# Antibody variants against yeast LST7

Target, LST7 from Saccharomyces cerevisiae: MSSTVISLAHFCDKHGPRIISVTQSAEKGTLGEELLVPDYPTESYCESCLLQFPEESTRSMRCFIEDVPFITTQYSSIRYQLLNSIIKRAFSEETMIYDNMPFIFFDDLRGLNLVIGFKLYDENARGNERRYCFILTVDSRSHDDSMKMLSEHWNFIIGGFDKMIAYIKNIHKSEFLGKNKTVENNLETLNNNAFIGSYLRANKSKFGRNLVSLTDDKFLFVRIHKWNSFLLHTVMNENKLP

Starting antibody Fv: VH: QITLKESGPTLVKPTQTLTLTCTFSGFSLHYSGVAVSWIRQPPGKALEWLASIWWEDKTFNNPSLKSRLTVTKDTSKNQVVLTMTNMDPVDTATYYCARLQEYTYFDYWGQGTLVTVSS VL: DIQMTQSPSSLSTSVGDRVTITCRASQGIHSYLAWYQQKPGKAPKLLIYEASSLQSGVASRFSGSGSGTDFTFTISSLQPEDVATYFCQQFMSWPRTFGQGTKLEIK

Predicted complex (target, then binder):
Amino acid sequence: MSSTVISLAHFCDKHGPRIISVTQSAEKGTLGEELLVPDYPTESYCESCLLQFPEESTRSMRCFIEDVPFITTQYSSIRYQLLNSIIKRAFSEETMIYDNMPFIFFDDLRGLNLVIGFKLYDENARGNERRYCFILTVDSRSHDDSMKMLSEHWNFIIGGFDKMIAYIKNIHKSEFLGKNKTVENNLETLNNNAFIGSYLRANKSKFGRNLVSLTDDKFLFVRIHKWNSFLLHTVMNENKLP
Amino acid sequence: QITLKESGPTLVKPTQTLTLTCTFSGFSLHYSGVAVSWIRQPPGKALEWLASIWWEDKTFNNPSLKSRLTVTKDTSKNQVVLTMTNMDPVDTATYYCARLQEYTYFDYWGQGTLVTVSS
Amino acid sequence: DIQMTQSPSSLSTSVGDRVTITCRASQGIHSYLAWYQQKPGKAPKLLIYEASSLQSGVASRFSGSGSGTDFTFTISSLQPEDVATYFCQQFMSWPRTFGQGTKLEIK
């Protein structure tokens, strides 16, 4: 079981900090079944908090890179309390500006954490914004070992997170602009009609949206799973070299 | 290299049950979103998806044929089995097994097996 | 079910010509469309996924475009080995559905 994990989290208007997904590896040559979450109650998850794969009943995603299993789930049954503590610390950090600038924190309880925050526009969210972050967690025995691993892979990890964030922002912007252009075209077509009331009502009553809805990409979490598995695998393999 | 191969009877009488086996290699059903699927093509007609099965033992059957189809797997043998009840001459088709890639499209196909339903 | 309608149903043209085949979905499917080639007596072969992405090992003369409901498949310069039936397939929803096919022949 790897000491390194990648999480995606957000600050939910109703629930506060919540993990949306966590990607973990298991030992090479195994199926990683201890990391799977085959079924769990979802009643405590609102739309914005819930991890959504293309199949509604799917709760875990698994792939293999060089016989190492990588698993993405809503939560980690093994690291549940650790990761919840990490996201509470991350979203309370005063210096996180949600502008893709990384920051790190370390302590004996939470290990070493590299955090990159970002925002997306969501008319259904408080303040019309949703706050997200990607977190690399290194759960090592020592601060020095964790910092060495992080320093050796800094540009790679930051670059990897930046690419996924840029992808998410770009397809979110395309979806947002597409809807706004349609509204503008409809207003022009109706000519002299007040469409403003309909727009205002849409902002008033909706629940916060899932990332799939915000990007209109039903395969978004498949892409995130594959990318995070790649990042983890690369970090783990380079870290094994003398 | 990824391969799939269909096996089973090529002639079935009306009302009998068809059983086809797909033997695959070069990939694993332990990947999420990867499924082995059954698709048929009646002579001169469009392809029709029949059923898919995933590693979670989840199956999904075409609603138009739902009660007639059963799909099972044996991951230790890399095999998927289609059972289709109450065969009729209109079910005469080439039956393919194919790999569904990550909930999307079918990237590898077997060669297919022609099943003729006649008395 | 999402219906996929292809046109033309058949097409006869010359080597070197540009070939265009269209596929229309009965409802929006974003870019969740694949194109297949099926030669006589053979299984379908995936050419294009996600409307415009070329599958590995597929010649660059094949291309796809479109989104929403209207999609186009193009062969930039027809070759003799391209004689086949071409199908579109949507992966927006279940059941996965296929177009009726376009039979391509050389004059």

Residues are numbered sequentially along each chain, not by an antibody scheme. Binder residues are marked heavy or light, and all others belong to the target.

The site had two parts. Heavy CDR-H1 and CDR-H2 met the target strand M61–F64 and the nearby loop carrying E55. The light chain met the D216–F219 loop and a helix bearing V222, R223 and K226, while CDR-H3 spanned both parts.

All structures and effects on binding described here were computed, and none was measured in a laboratory. Each trial was made on the best design so far, the incumbent, and compared with it.

## Trial 1: light H30->Y

Light H30 in CDR-L1, which lay against target D216 and hydrogen-bonded to it, was changed to tyrosine. What followed was a large predicted loss of binding. The antibody had no reliable placement, so any cause is an inference, but tyrosine may have been too long to fit beside D216.

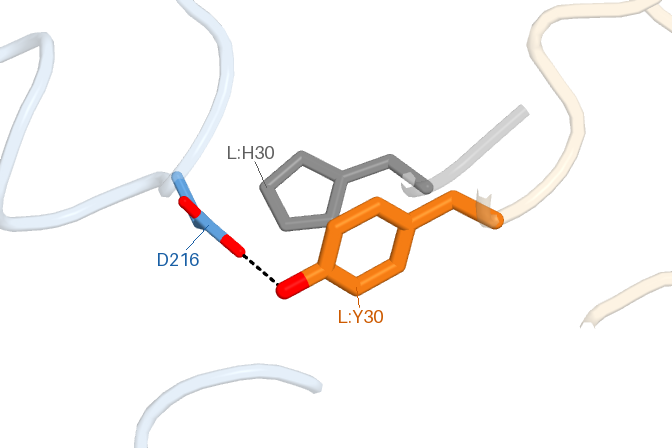
Light H30->Y beside target D216, with the old side chain gray, the new one orange and target residues blue, as in all close-ups. In every panel, a dashed line is a polar contact in that particular model; the discussion ignores those that don't recur across predictions.

## Trial 2: heavy T104->M

Heavy T104 in CDR-H3 rested against target F219. When introduced here, methionine severely impaired predicted binding. No dependable complex emerged, suggesting that a long, flexible side chain could not stand in for the compact, hydroxyl-bearing threonine.

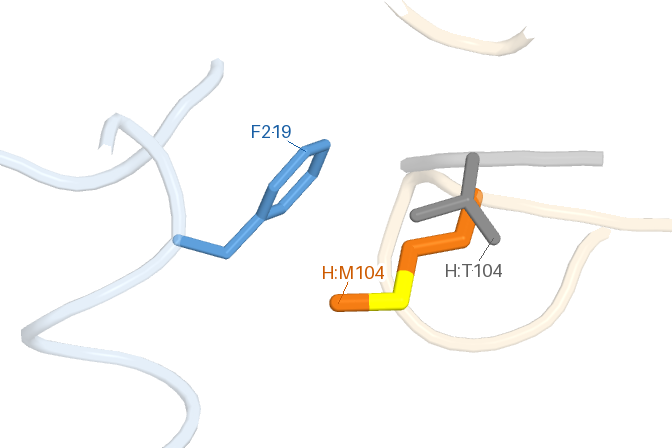
Heavy T104->M with target F219.

## Trial 3: heavy Y103->E

Heavy Y103 in CDR-H3 touched target P54, E55 and V222. Per the model, glutamate probably made recognition much poorer, and the binding geometry became uncertain. The mutation removed a ring spanning both parts of the site and put a negative charge near E55, either of which could explain the loss.

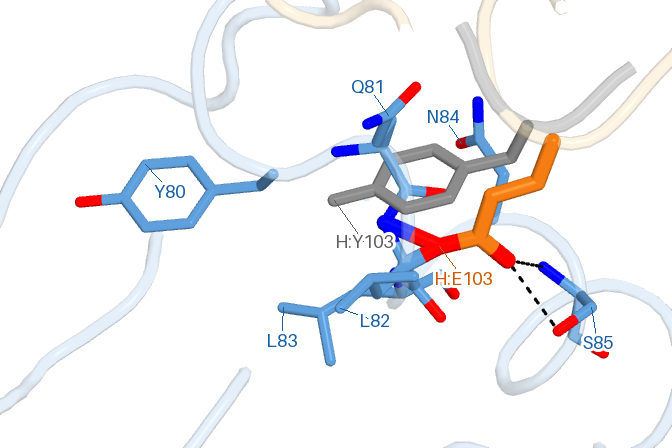
Heavy Y103->E, with the old binder laid onto the new pose and target Y80–S85 drawn.

## Trial 4: heavy T104->Q

Glutamine replaced heavy T104, the neighbor of target F219. The expected effect on affinity was strongly detrimental, and the starting design remained the incumbent. The model found no convincing arrangement, so polarity alone apparently could not reproduce the fit of threonine.

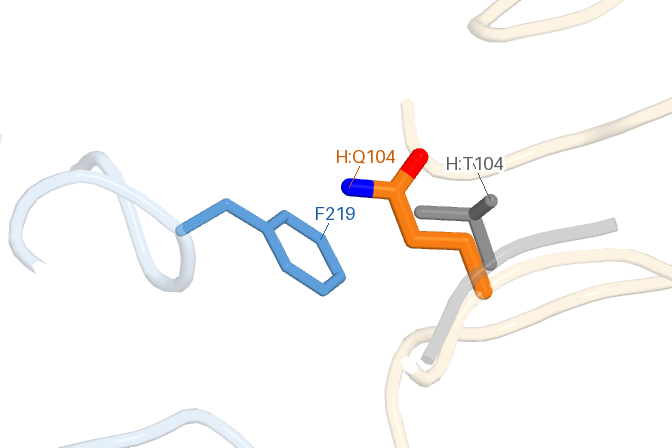
Heavy T104->Q with target F219.

## Trial 5: heavy F60->R and heavy E102->D

The binder was changed at heavy F60 in CDR-H2, which had no consistent target contact, and heavy E102 in CDR-H3, which touched V222 and formed a salt bridge with K226. Predicted binding improved, and this variant became the incumbent.

Heavy R60 lay against target E55 and formed a salt bridge with it, while the shorter heavy D102 kept the glutamate's contacts. The added charge pair is a plausible cause, although neither mutation was tested alone.

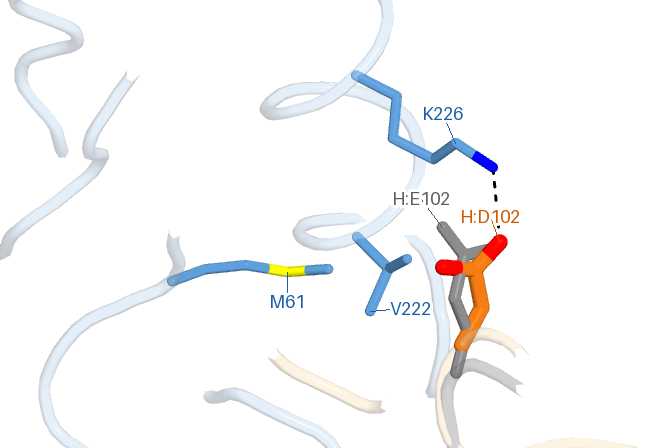
Heavy E102->D with target M61, V222 and K226.

## Trial 6: heavy W54->F and heavy W55->D

In CDR-H2, heavy W54 grazed target E55, and heavy W55 leaned on L36 and R62. Introduced together, phenylalanine and aspartate impaired predicted binding and were dropped.

Heavy F54 still only brushed E55. Heavy D55 formed a salt bridge with R62 but gave up the tryptophan's packing. Nearby, heavy H30 moved from target L31 and F64 toward G32 and E33, and heavy Y31 lost C63. This disturbance along the strand may have outweighed the new salt bridge.

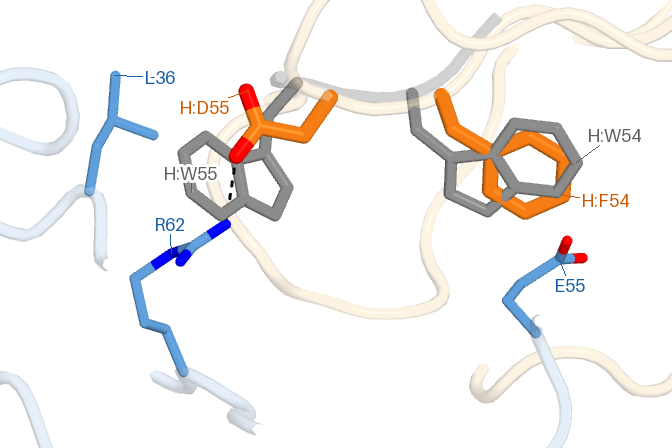
Heavy W55->D and heavy W54->F with target L36, E55 and R62.

## Trial 7: light Y32->R

Light Y32 in CDR-L1 lay across target K218 and F219, hydrogen-bonding to D217 and the K218 backbone. According to the model, arginine probably damaged recognition severely. No trustworthy pose remained. Likely reasons were the loss of the ring and the arrival of a positive charge near target K218 and R223.

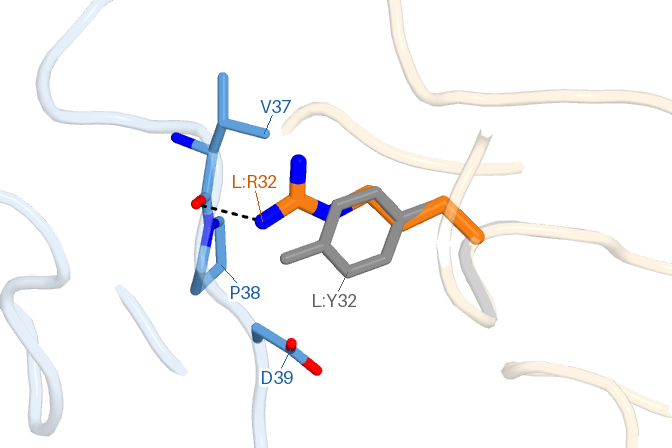
Light Y32->R, with the old binder laid onto the new pose and target V37, P38 and D39 drawn.

## Trial 8: heavy W54->Y and light H30->N

Heavy W54 had only glancing contact with target E55, while light H30 touched and hydrogen-bonded to D216. The computed effect of the pair on affinity was beneficial, and both entered the incumbent.

Heavy Y54 settled against E55 and hydrogen-bonded to it, as suits a hydroxyl beside a carboxylate. Light N30 bonded to the D216 backbone, keeping a compact polar group at that loop. Either mutation, or both, could have supplied the gain.

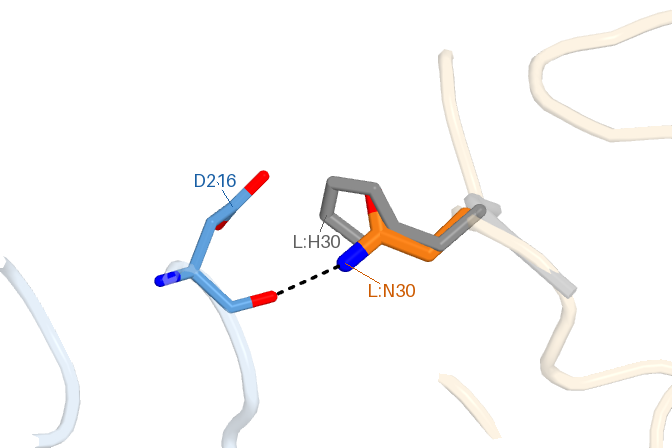
Light H30->N with target D216.

## Trial 9: heavy W55->Q

Heavy W55, resting against target R62, was changed to glutamine. No net change in predicted binding followed, and the incumbent stayed.

Heavy Q55 hydrogen-bonded to R62. Hydrogen bonds also appeared from heavy Y31 to the F64 backbone and from the light chain to D216, but heavy Y54 let go of E55 and heavy S32 lost its packing with R62. Gains and losses seem to have canceled.

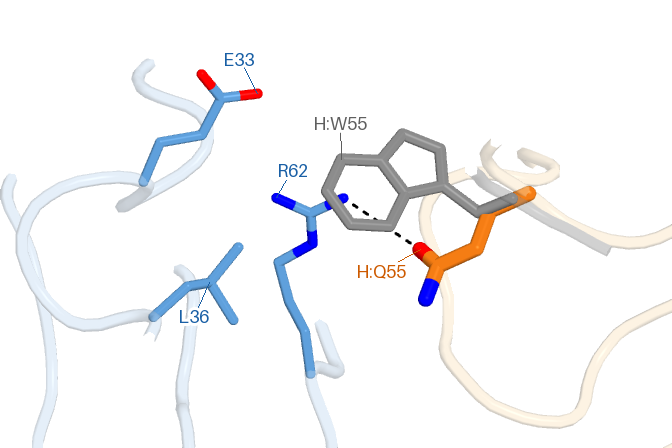
Heavy W55->Q with target E33, L36 and R62.

## Trial 10: heavy Y31->N

Heavy Y31 in CDR-H1 covered target C63 and F64. When placed here, asparagine left predicted binding about the same and was not kept.

Heavy N31 hydrogen-bonded to the F64 backbone. The light chain gained bonds to D216, while heavy Y54 and light W94 each gave up an interaction with E55. The aromatic ring at this position appeared dispensable.

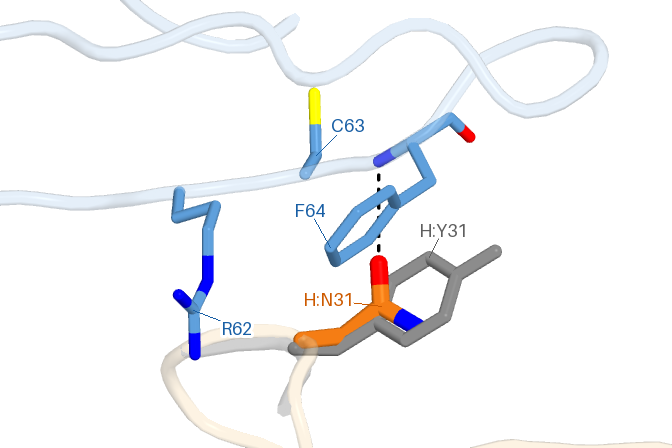
Heavy Y31->N with target R62, C63 and F64.

## Trial 11: heavy Y31->T

Threonine replaced the same heavy Y31 ring over target C63 and F64. Per the model, it probably enhanced recognition slightly, and it joined the incumbent. Heavy T31 only skimmed R62, C63 and F64, so the contacts did not explain the small gain.

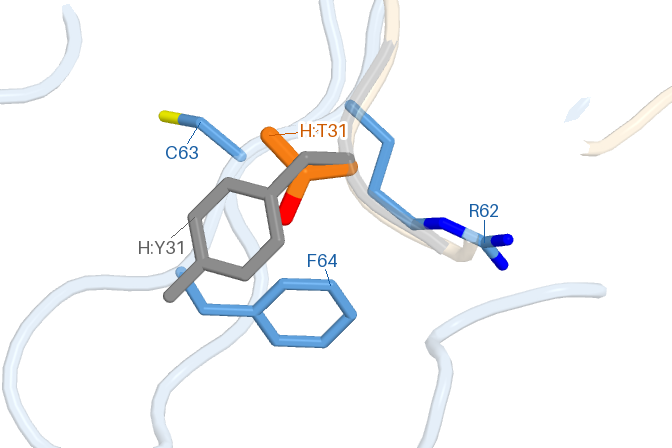
Heavy Y31->T with target R62, C63 and F64.

## Trial 12: light E50->W and light M92->H

Light E50 in CDR-L2 formed a salt bridge with target R223, and light M92 in CDR-L3 hydrogen-bonded through its backbone to K218. Essentially no effect on affinity was predicted, and the incumbent stood.

Light W50 lay against F219 and R223, perhaps making up in packing for the lost charge pair, and light H92 kept the backbone bond. CDR-H2 gained hydrogen bonds to target S57 and T58, while those from heavy Y54 to E55 and light Y32 to D217 disappeared.

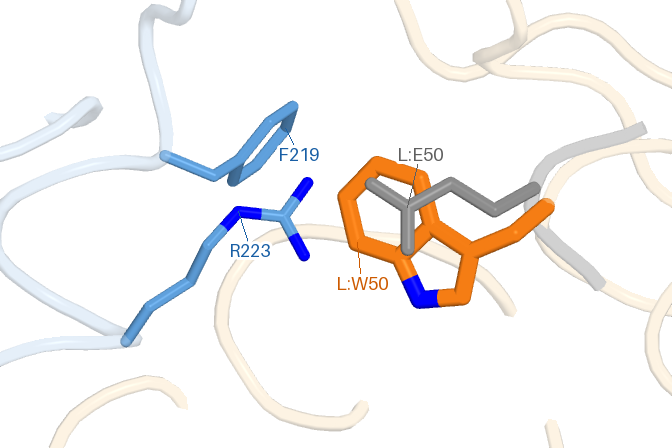
Light E50->W with target F219 and R223.

## Trial 13: heavy H30->D and heavy D102->F

The binder was changed at heavy H30, which touched target L31 and F64 and hydrogen-bonded to R62, and at heavy D102, which met V222 and paired with K226. A steep fall in predicted binding followed, and both mutations were discarded.

The model could not place the antibody with confidence. Removing the acidic partner of K226 may have hurt, as may adding an acid near target D67, but the trial could not separate the two.

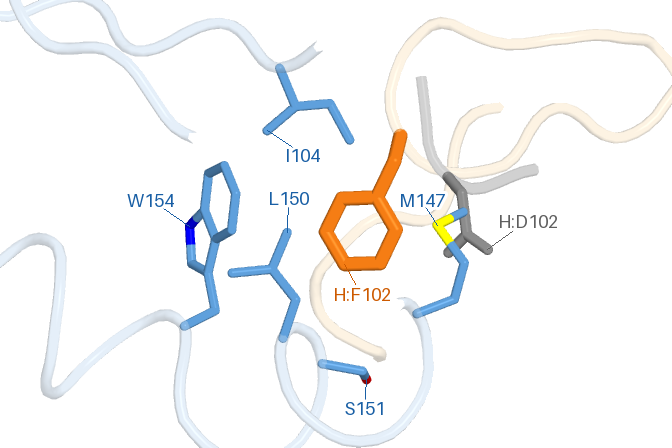
Heavy D102->F, with the old binder laid onto the new pose and target I104, M147, L150, S151 and W154 drawn.

## Trial 14: heavy T104->V and light M92->I

Heavy T104 touched target F219, and the light M92 backbone bonded to K218. Introduced together, valine and isoleucine greatly impaired predicted binding, so neither was kept.

Both local contacts survived, and light N30 gained a bond to D216. However, heavy H30 lost a hydrogen bond to R62, heavy Y54 lost its bond to E55, and heavy D102 left V222. Valine is shaped like threonine, so the missing hydroxyl may have mattered, though the isoleucine could share the blame.

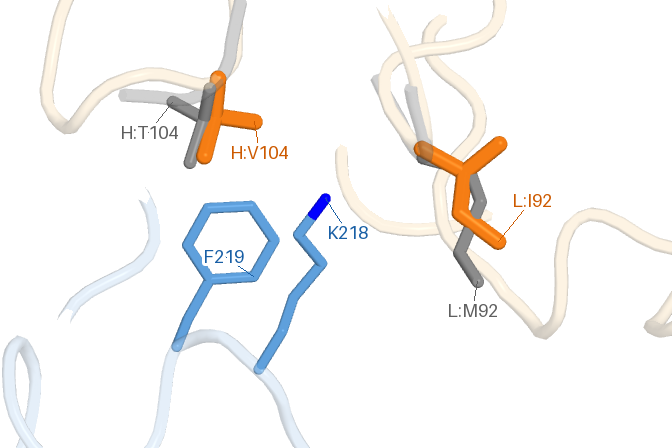
Heavy T104->V and light M92->I with target K218 and F219.

## Trial 15: heavy H30->R and light M92->Y

Heavy H30 contacted target L31, R62 and F64, while light M92 held K218 through its backbone alone. In the model, arginine and tyrosine together probably enhanced recognition, and the variant became the incumbent.

Heavy R30 kept the backbone bond to R62 and the contact with F64, and reached D67 to form a salt bridge. Light Y92 added packing against K218, and heavy Y103 picked up M61. Both new side chains plausibly helped, but their shares were not resolved.

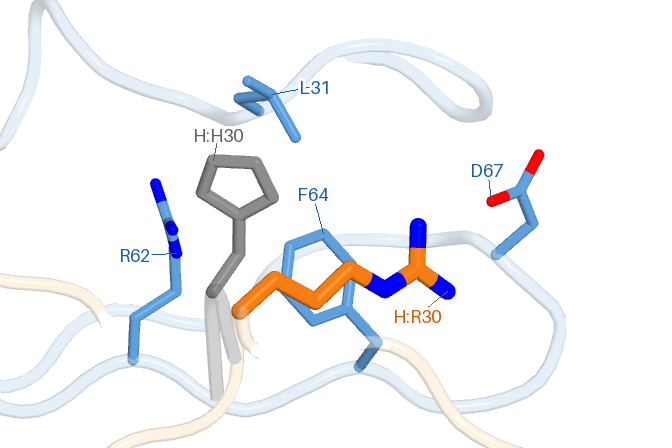
Heavy H30->R with target L31, R62, F64 and D67.

## Trial 16: heavy S32->A

Heavy S32 in CDR-H1 sat against target M61 and R62, bonding to the R62 backbone through both its own backbone and its hydroxyl. The predicted effect of alanine on affinity was severely detrimental, and it was rejected. No well-defined complex remained. Since alanine lacks only the hydroxyl, that group probably helped fix the loop to the target strand.

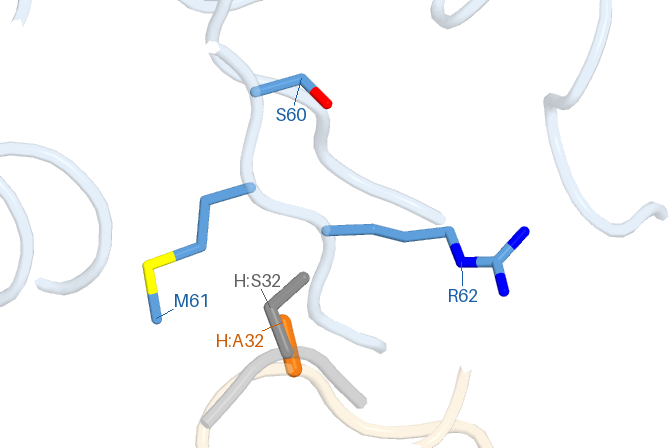
Heavy S32->A with target S60, M61 and R62.

## Trial 17: light Y32->K

Light Y32, in contact with target D217, K218 and F219, was changed to lysine. Predicted binding dropped sharply, and the incumbent stayed.

Light K32 formed a salt bridge with D217 and still touched F219, but its charge sat close to R223. Light Y92 lost its packing with K218, and light W94 its bond to E55. Heavy R30 gained bonds to the backbone of target T30 and L31 but approached the like-charged R62. Repulsion and the missing ring probably outweighed the gains.

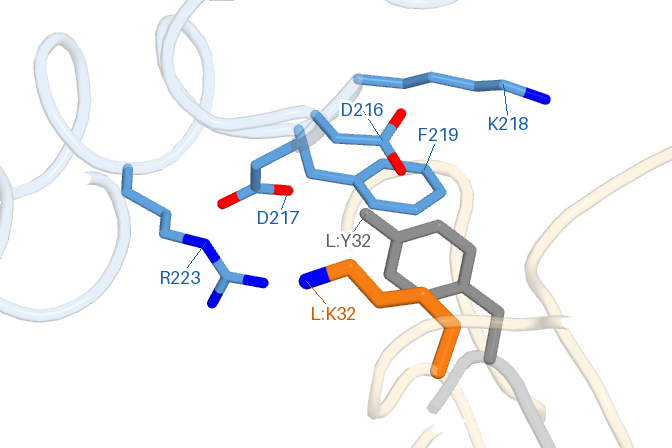
Light Y32->K with target D216–F219 and R223.

## The best design and what the target wants

The variant from trial 15 ranked highest: VH: QITLKESGPTLVKPTQTLTLTCTFSGFSLRTSGVAVSWIRQPPGKALEWLASIYWEDKTRNNPSLKSRLTVTKDTSKNQVVLTMTNMDPVDTATYYCARLQDYTYFDYWGQGTLVTVSS VL: DIQMTQSPSSLSTSVGDRVTITCRASQGINSYLAWYQQKPGKAPKLLIYEASSLQSGVASRFSGSGSGTDFTFTISSLQPEDVATYFCQQFYSWPRTFGQGTKLEIK

It carried heavy H30->R, Y31->T, W54->Y, F60->R and E102->D, with light H30->N and M92->Y. Its predicted binding was far better than that of the start, and its interface was modeled with confidence.

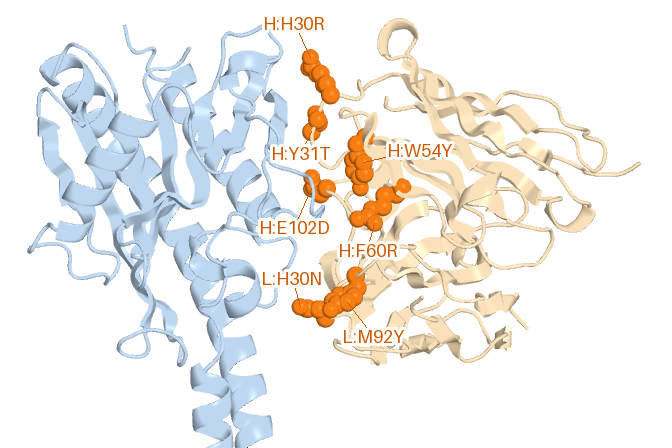
The whole final complex, with the target pale blue, the binder pale orange and side chains that differ from the start as orange spheres.

At the core, the predictions favored small hydroxyl-bearing residues and tyrosines: heavy S32 on the R62 backbone, heavy T104 against F219, heavy Y103 between the two parts of the site, and light Y32 over K218 and F219.

Around that core they favored complementary charges, with heavy R30 facing D67, heavy K58 and R60 facing E55, and an acid at heavy 102 facing K226. Tyrosines at heavy 54 and light 92 and a compact polar residue at light 30 also suited the site, although the mutations at all these outer positions improved the design only in pairs. Heavy 31 accepted smaller polar residues, heavy 55 tolerated glutamine, and light 50 tolerated tryptophan in a paired change.

The predictions argued against removing the hydroxyl of heavy S32, replacing heavy T104, or putting glutamate at heavy 103, tyrosine at light 30 or a positive charge at light 32. New salt bridges accompanied predicted gains where the main packing was preserved, but did not rescue variants that gave up a well-packed tyrosine or tryptophan.